Nanobody variants against a pentapeptide repeat protein from Oscillatoriales

The site on this pentapeptide repeat-containing protein from Oscillatoriales posed a mixed chemical problem. Its strands presented phenylalanine, leucine and isoleucine, while the neighbouring loops carried arginines, acids and amides. A binder had to cover the nonpolar surface while accommodating the charged and polar groups around it.

Target sequence: MEYIYLTSTELLERYKAGERNFAGIGLKRPSKAGILLKDVDLSGIDLSRANLIGIGLERINLNGAKLQGTWLYNSFLRDVNLSHANLSNANLRRCIWSGVDLSHALMNGTILFESTLRDANLAYTDFEQALLIRSTLRGAINIEHCRMWGAFVLHLFMPDGTVDEGPRFVNYPQCNEQLR

Starting nanobody (VHH): QVQLQESGGGLVQPGGSLRLSCAASGFTVRDSLMYWVRQAPEKGLEWVSTIDPGEDTTYYKDSVKGRFTVSRDNAKNTLYLQMNSLKPEDAAQYYCAKLERRRLRGTGRYRPTEYRGQGTQVTVSS

Backbone model:
Amino acid sequence: MEYIYLTSTELLERYKAGERNFAGIGLKRPSKAGILLKDVDLSGIDLSRANLIGIGLERINLNGAKLQGTWLYNSFLRDVNLSHANLSNANLRRCIWSGVDLSHALMNGTILFESTLRDANLAYTDFEQALLIRSTLRGAINIEHCRMWGAFVLHLFMPDGTVDEGPRFVNYPQCNEQLR
Amino acid sequence: QVQLQESGGGLVQPGGSLRLSCAASGFTVRDSLMYWVRQAPEKGLEWVSTIDPGEDTTYYKDSVKGRFTVSRDNAKNTLYLQMNSLKPEDAAQYYCAKLERRRLRGTGRYRPTEYRGQGTQVTVSS
């Protein structure tokens, strides 16, 4: 896929000027690995289908962001607010995320493979039809309110560190209904 | 039409080796998330190994690490499981599987769908 690439500086300047539609763009990776964006507000930004492979984010507000079909392969996120974000069909392979707020996020059809979501807030997170494969939710909170109907689970570390080995499809609409 | 056919199972003594094959048609093995699972009598399915699409990266259940090797031959569109140093606890029906995301018509949503072969039996006895 061909992308129009922006630097983080260009993105921030346009966002501050009121622009919200960045669907399908690529962000230029820095010459060094590490945090690309830190301590900024990008709430409501549309980065759907964007190429964000290898991006590093720390303390970013992405509340309500549109991230449908976004490529987040190899991304590193720390203390990012993704509450109410739309991550449907996003690619989260080999991600290392910690302290991310995913409350009320849509993660329908999201690919979580070989990824870490440590200490995440999962209140009302929608994993319906997601792939949850060889990944960890260790330390996550509020999982009892999330949805997983039709998700595929294989070797998933639950918030308490126990392992859901799978392979299996989730056959209940709420995460906590399986415990009854 | 997606089809998976496992072969190469059989009877082996403890410490022996077997190579399982999974011939695939209707899709490209190279581009697919594929894995091996096994089922012993009156037990649930147990994940054994996974190969990442497009890469040679492989993953194994801890109890088989160092003894089992998953691989593929893209020219033959075939997935393999080389099993060495077999133990009685490895005896099971072995299945290869492919996972895909099928688009649900009229919704714009996707559903994970698993395809699995008929399996091949591995028996380990002295």

All structures and binding outcomes here were computer predictions based on a modelled interface, not measurements. Residues are numbered sequentially along each chain, rather than by an antibody scheme.

At the start, the binder's CDR2 lay against target Arg93, Arg94 and Phe113. Its CDR3 covered target Leu131, Phe152 and Phe169 and reached Asn89, while its framework also joined the interface, notably around target Pro167. Each candidate was made from and compared with the reference, the best design up to that point.

1. D52L, in CDR2, gave a far poorer predicted binder than the starting design. Binder Asp52 had formed salt bridges with target Arg93 and Arg94 and rested against Phe113. The candidate could not be placed reliably on the target, so the leucine's contacts were unknown. Removing a carboxylate from beside the arginines was a plausible cause.

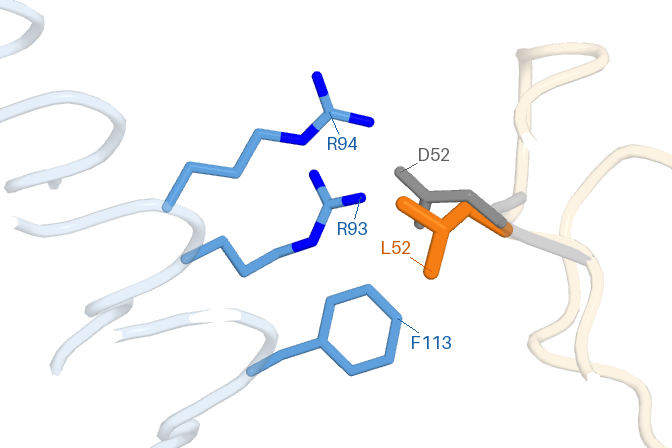
D52L is overlaid on the earlier pose near target Arg93, Arg94 and Phe113, with the old side chain gray, the new one orange and target residues blue. These views use one predicted model apiece and draw its polar contacts as dashes; the discussion ignores those that don't recur across predictions.

2. P112L, in CDR3, improved predicted binding, and this candidate became the reference. Like the proline, binder Leu112 touched target Gln129, Leu131, Phe152 and Phe169, but it added a backbone hydrogen bond to Gln129. Leucine has the backbone NH that proline lacks, which may have allowed this bond while keeping the patch under nonpolar cover. Among other shifts, binder Arg109 gained a salt bridge with target Asp126, and binder Asp52 lost its bridge to target Arg94.

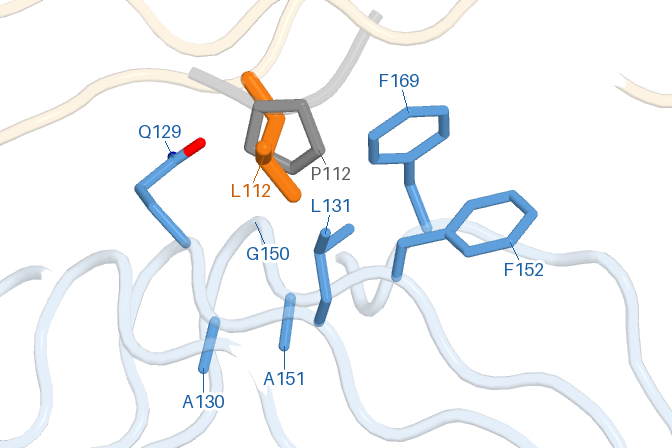
P112L is shown among target Gln129, Leu131, Phe152 and Phe169.

3. With P53L, in CDR2, predicted binding was essentially unchanged, and the mutation was not kept. Binder Pro53 had made no consistent contact, whereas the leucine leaned on target Arg93. Extra nonpolar contact with this charged loop residue apparently offered little.

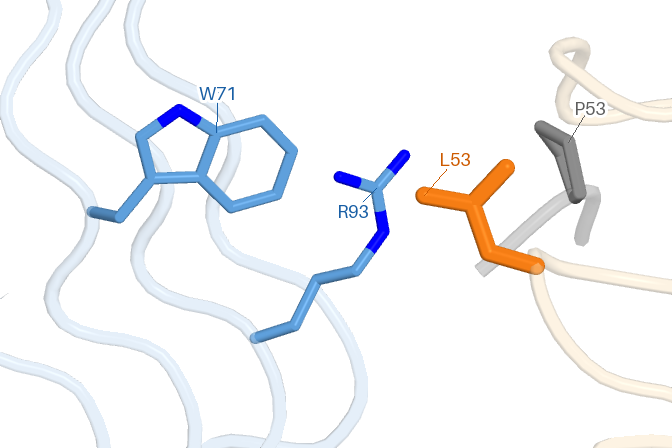
P53L is shown beside target Trp71 and Arg93.

4. D52K greatly reduced predicted binding. The lysine paired with target Glu114, giving up the aspartate's salt bridge to Arg93 and its contact with Phe113. Binder Glu55 also lost its links to target Tyr73 and Arg94, and binder Leu33 came off target Phe113. A positive charge near the arginines probably unsettled this region by more than the new salt bridge could repay.

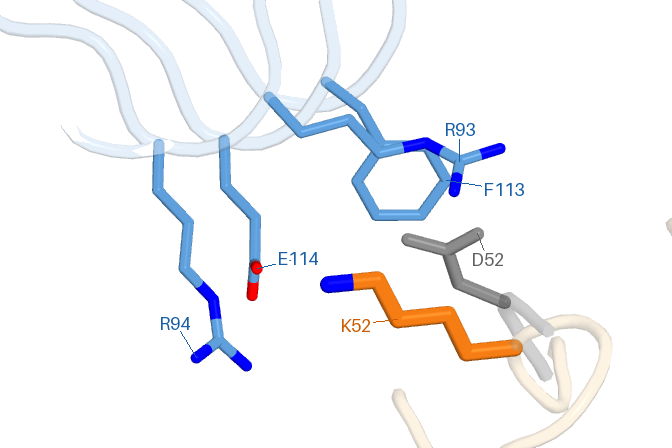
D52K is shown with target Arg93, Arg94, Phe113 and Glu114.

5. The CDR3 pair L99Y/L112E produced a much poorer predicted binder. In the reference, both binder leucines lay against target Phe152 and Phe169. No dependable arrangement of the complex emerged for this candidate. A charge on the nonpolar patch or a bulky ring at position 99 could each have been costly, but their effects could not be separated.

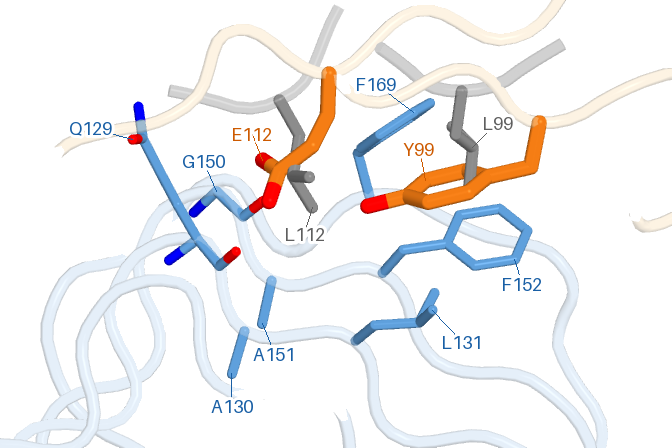
L99Y/L112E is shown near target Gln129, Leu131, Phe152 and Phe169.

6. After L112Y, predicted binding was sharply reduced. The tyrosine kept the backbone hydrogen bond to target Gln129 and still touched Leu131 and Phe169, but no longer met Phe152. Nearby, binder Arg101 lost contact with target Ile111 and Leu131, and binder Tyr110 lost its hydrogen bond to target Asn89. The ring seemed too large to sit here without disturbing the rest of CDR3.

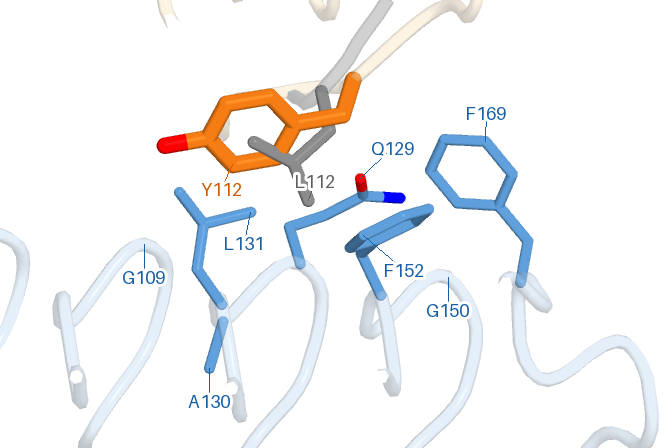
L112Y is shown among target Gln129, Leu131, Phe152 and Phe169.

7. The L99K/L112V candidate was a far poorer predicted binder. Its position on the target was too uncertain to say what replaced the leucines' contacts with target Phe152 and Phe169. Lysine may have brought an unpaired charge to these rings, and valine may have been too short to cover them, but neither mutation was tested alone.

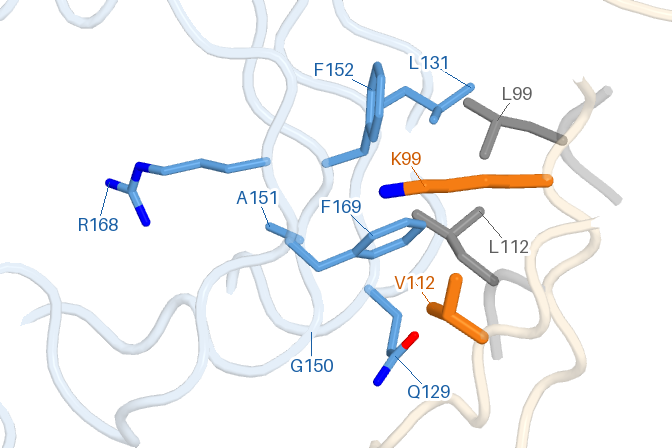
L99K/L112V is overlaid on the earlier pose near target Gln129, Leu131, Phe152 and Phe169.

8. Y59F/Y110N, spanning CDR2 and CDR3, reduced predicted binding. Binder Phe59 stayed against target Phe113 and Glu114 but touched Arg94 in place of Arg134. Binder Asn110 preserved much of the tyrosine's role, including a hydrogen bond to target Asn89, a backbone bond to Asn108 and contact with Gly109. Elsewhere, binder Glu55 lost its salt bridge with target Arg94. The contacts did not reveal which mutation was responsible.

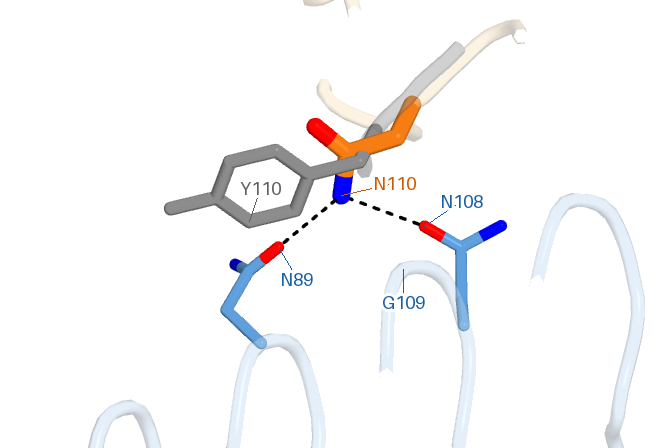
Y110N is shown beside target Asn89, Asn108 and Gly109.

9. Y110D made a poorer predicted binder. The aspartate only grazed target Asn89 and Gln129, and the tyrosine's hydrogen bonds and contact with Gly109 were gone. Binder Arg101 shifted as well, leaving target Asn89 and Ile111 and bonding to the backbone of Gln129. A carboxylate apparently settled poorly against these uncharged loop residues.

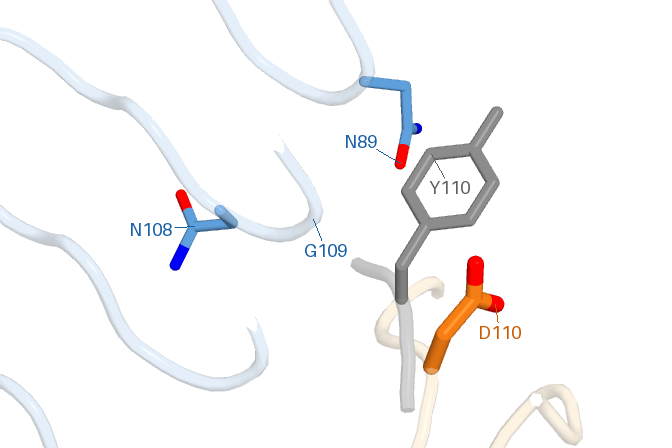
D110, introduced by Y110D, is shown with target Asn89, Asn108 and Gly109.

10. With R101N, in CDR3, predicted binding was reduced. Asparagine reproduced the arginine's hydrogen bonds to target Asn89 and the backbone of Gly109, but not its contact with Ile111 and Leu131. Binder Tyr110 also lost its bond to target Asn89. This suggested that arginine's long side chain was useful for covering nonpolar surface as well as for hydrogen bonding.

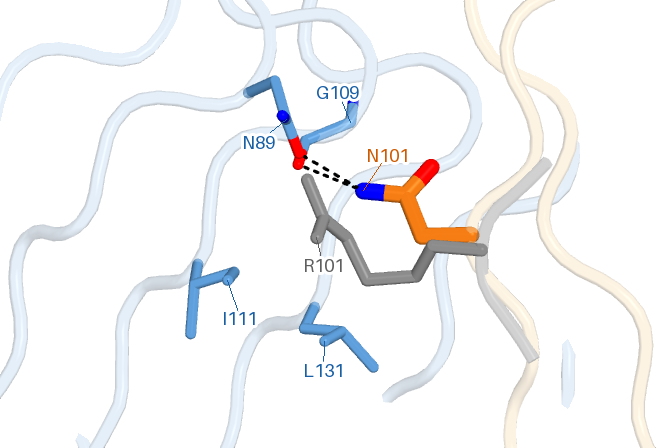
R101N is shown among target Asn89, Gly109, Ile111 and Leu131.

11. G54D/Y59L, both in CDR2, yielded a better predicted binder, which became the reference with P112L retained. Where binder Gly54 had lacked any lasting contact, the aspartate lay against target Tyr73 and Arg93. Binder Leu59 met the same target residues as the tyrosine had: Phe113, Glu114 and Arg134. An added acid near the arginine may have helped, although no salt bridge appeared and neither mutation could be credited separately.

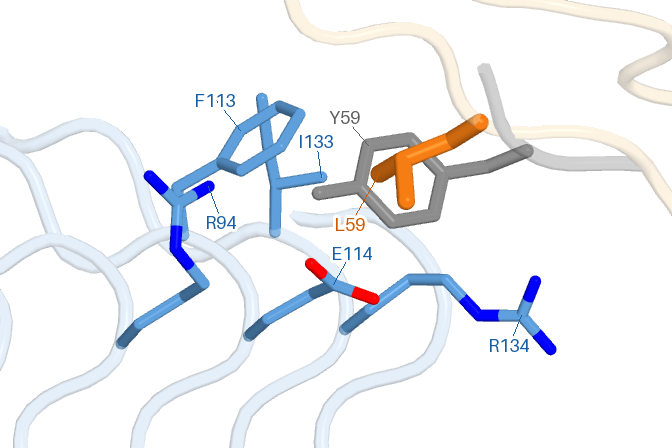
Y59L is shown with target Arg94, Phe113, Glu114, Ile133 and Arg134.

12. L99V left predicted binding about the same, so the reference kept its leucine. Valine maintained contact with target Phe152 and Phe169 and added Leu131, while binder Leu112 picked up target Ala151. Either aliphatic side chain seemed adequate at position 99.

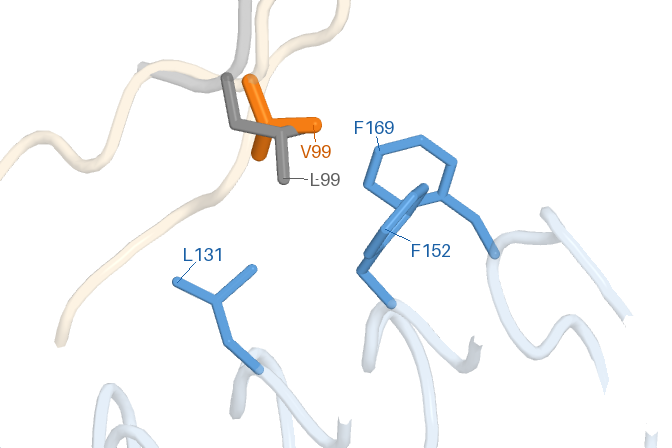
L99V is shown against target Leu131, Phe152 and Phe169.

13. Y110Q reduced predicted binding. Glutamine made only glancing contact with target Asn89 and Gln129 and lost the hydrogen bonds to Asn89 and Asn108. Binder Arg101 drew away from target Asn89, Ile111 and Leu131. The resemblance to Y110D suggested that poor seating of the loop, more than charge itself, lay behind both results.

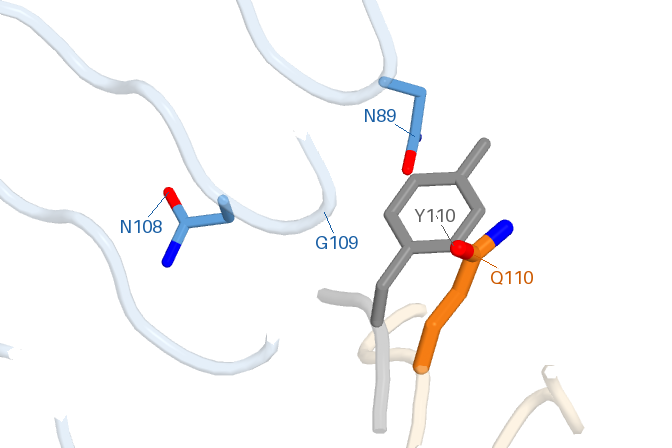
Y110Q is shown near target Asn89, Asn108 and Gly109.

14. For Y110V, predicted binding was effectively unchanged, and the tyrosine stayed. Valine gave up the interactions with target Asn89 but held the backbone hydrogen bond to Asn108 and the contact with Gly109, leaving binder Arg101 undisturbed. The ring and hydroxyl thus appeared dispensable. Some nonpolar bulk may have been what tyrosine and valine supplied and the polar replacements lacked.

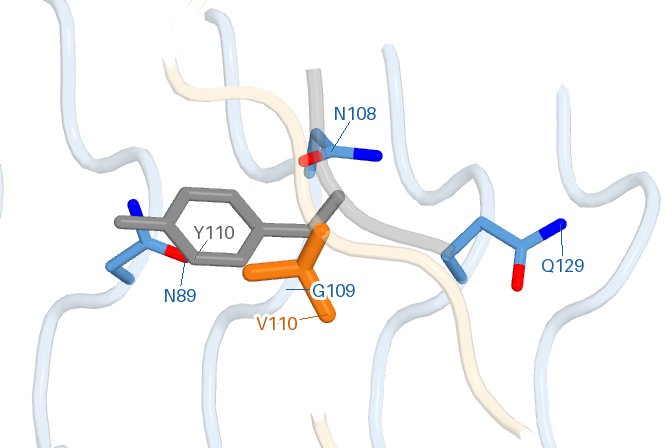
Y110V is shown with target Asn89, Asn108, Gly109 and Gln129.

15. D52N resulted in a poorer predicted binder. Asparagine still touched target Phe113 but could not form the salt bridge to Arg93, and binder Asp54 also lost contact with that arginine. Because the amide is close to aspartate in size and shape, this was the cleanest sign that the negative charge mattered.

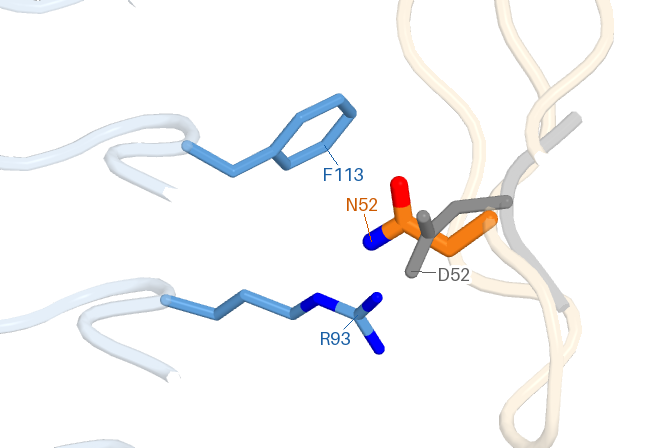
D52N is shown beside target Arg93 and Phe113.

16. E114D, in the binder's CDR3, improved predicted binding and was carried into the reference. The aspartate rested on target Phe169 as the glutamate had, and binder Leu99 gained contact with target Leu131. The shorter acid may have let CDR3 settle more closely on the nonpolar patch, though so small a change in contacts explained the result only in part.

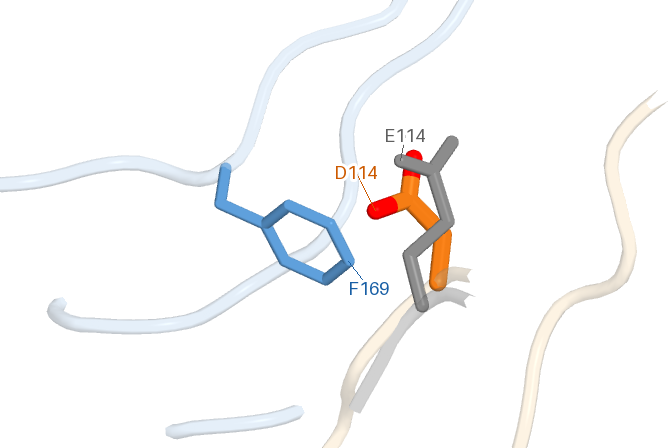
The binder's E114D mutation is shown next to target Phe169.

17. With D52Y, predicted binding was greatly reduced. Tyrosine lay against target Phe113 and Ile133 but forfeited the salt bridge to Arg93. Binder Leu33 lost target Ile133, and binder Leu59 lost target Phe113 and Glu114. The ring probably displaced its neighbours from surface they had already covered, compounding the loss of charge.

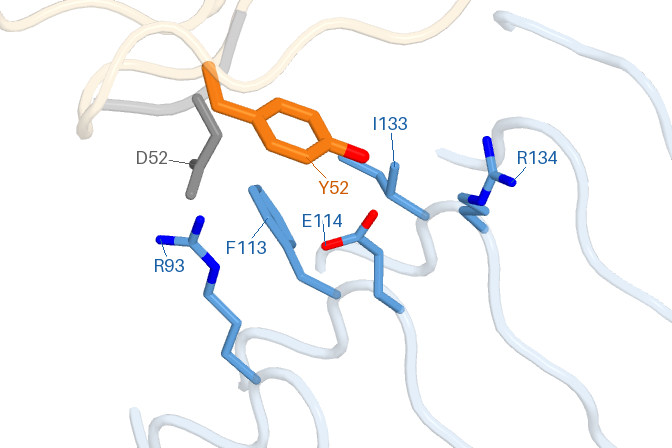
D52Y is shown among target Arg93, Phe113, Glu114, Ile133 and Arg134.

The best design overall was candidate 16, carrying G54D/Y59L/P112L/E114D. It was a far better predicted binder than the starting nanobody, and its interface was modelled with moderate confidence.

Final sequence: QVQLQESGGGLVQPGGSLRLSCAASGFTVRDSLMYWVRQAPEKGLEWVSTIDPDEDTTLYKDSVKGRFTVSRDNAKNTLYLQMNSLKPEDAAQYYCAKLERRRLRGTGRYRLTDYRGQGTQVTVSS

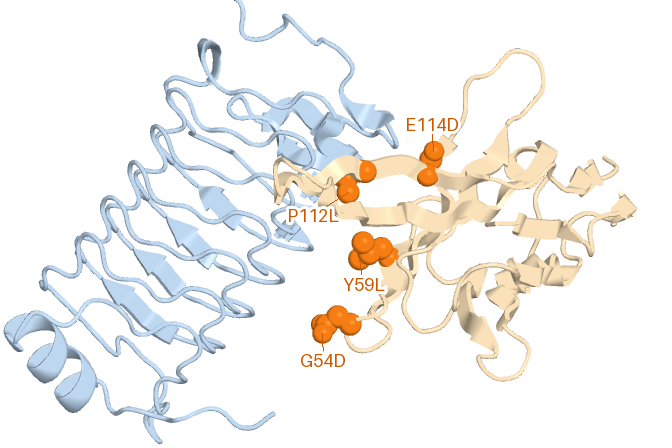
The whole final complex is shown with the target pale blue, the binder pale orange and the G54D/Y59L/P112L/E114D side chains as orange spheres.

Taken together, the predictions favored aliphatic side chains of moderate size over target Leu131, Phe152 and Phe169. That meant leucine at binder position 112, with its backbone bonded to target Gln129, and leucine or valine at 99. Aspartate was preferred to glutamate at binder position 114. Toward target Asn89, Asn108 and Gly109, the predictions favored the long arginine at binder position 101 and tyrosine or valine at 110.

In CDR2, they favored aspartate at binder position 52, paired with target Arg93, over every replacement tried. Binder Asp54 and Leu59 were favored as a pair. The changes to avoid for predicted binding were removing the charge at binder position 52, shortening 101 to asparagine, placing aspartate or glutamine at 110, and enlarging 112 to tyrosine. Charges at 99 or 112 also looked unfavorable, although that evidence came only from paired mutations whose complexes could not be modelled reliably.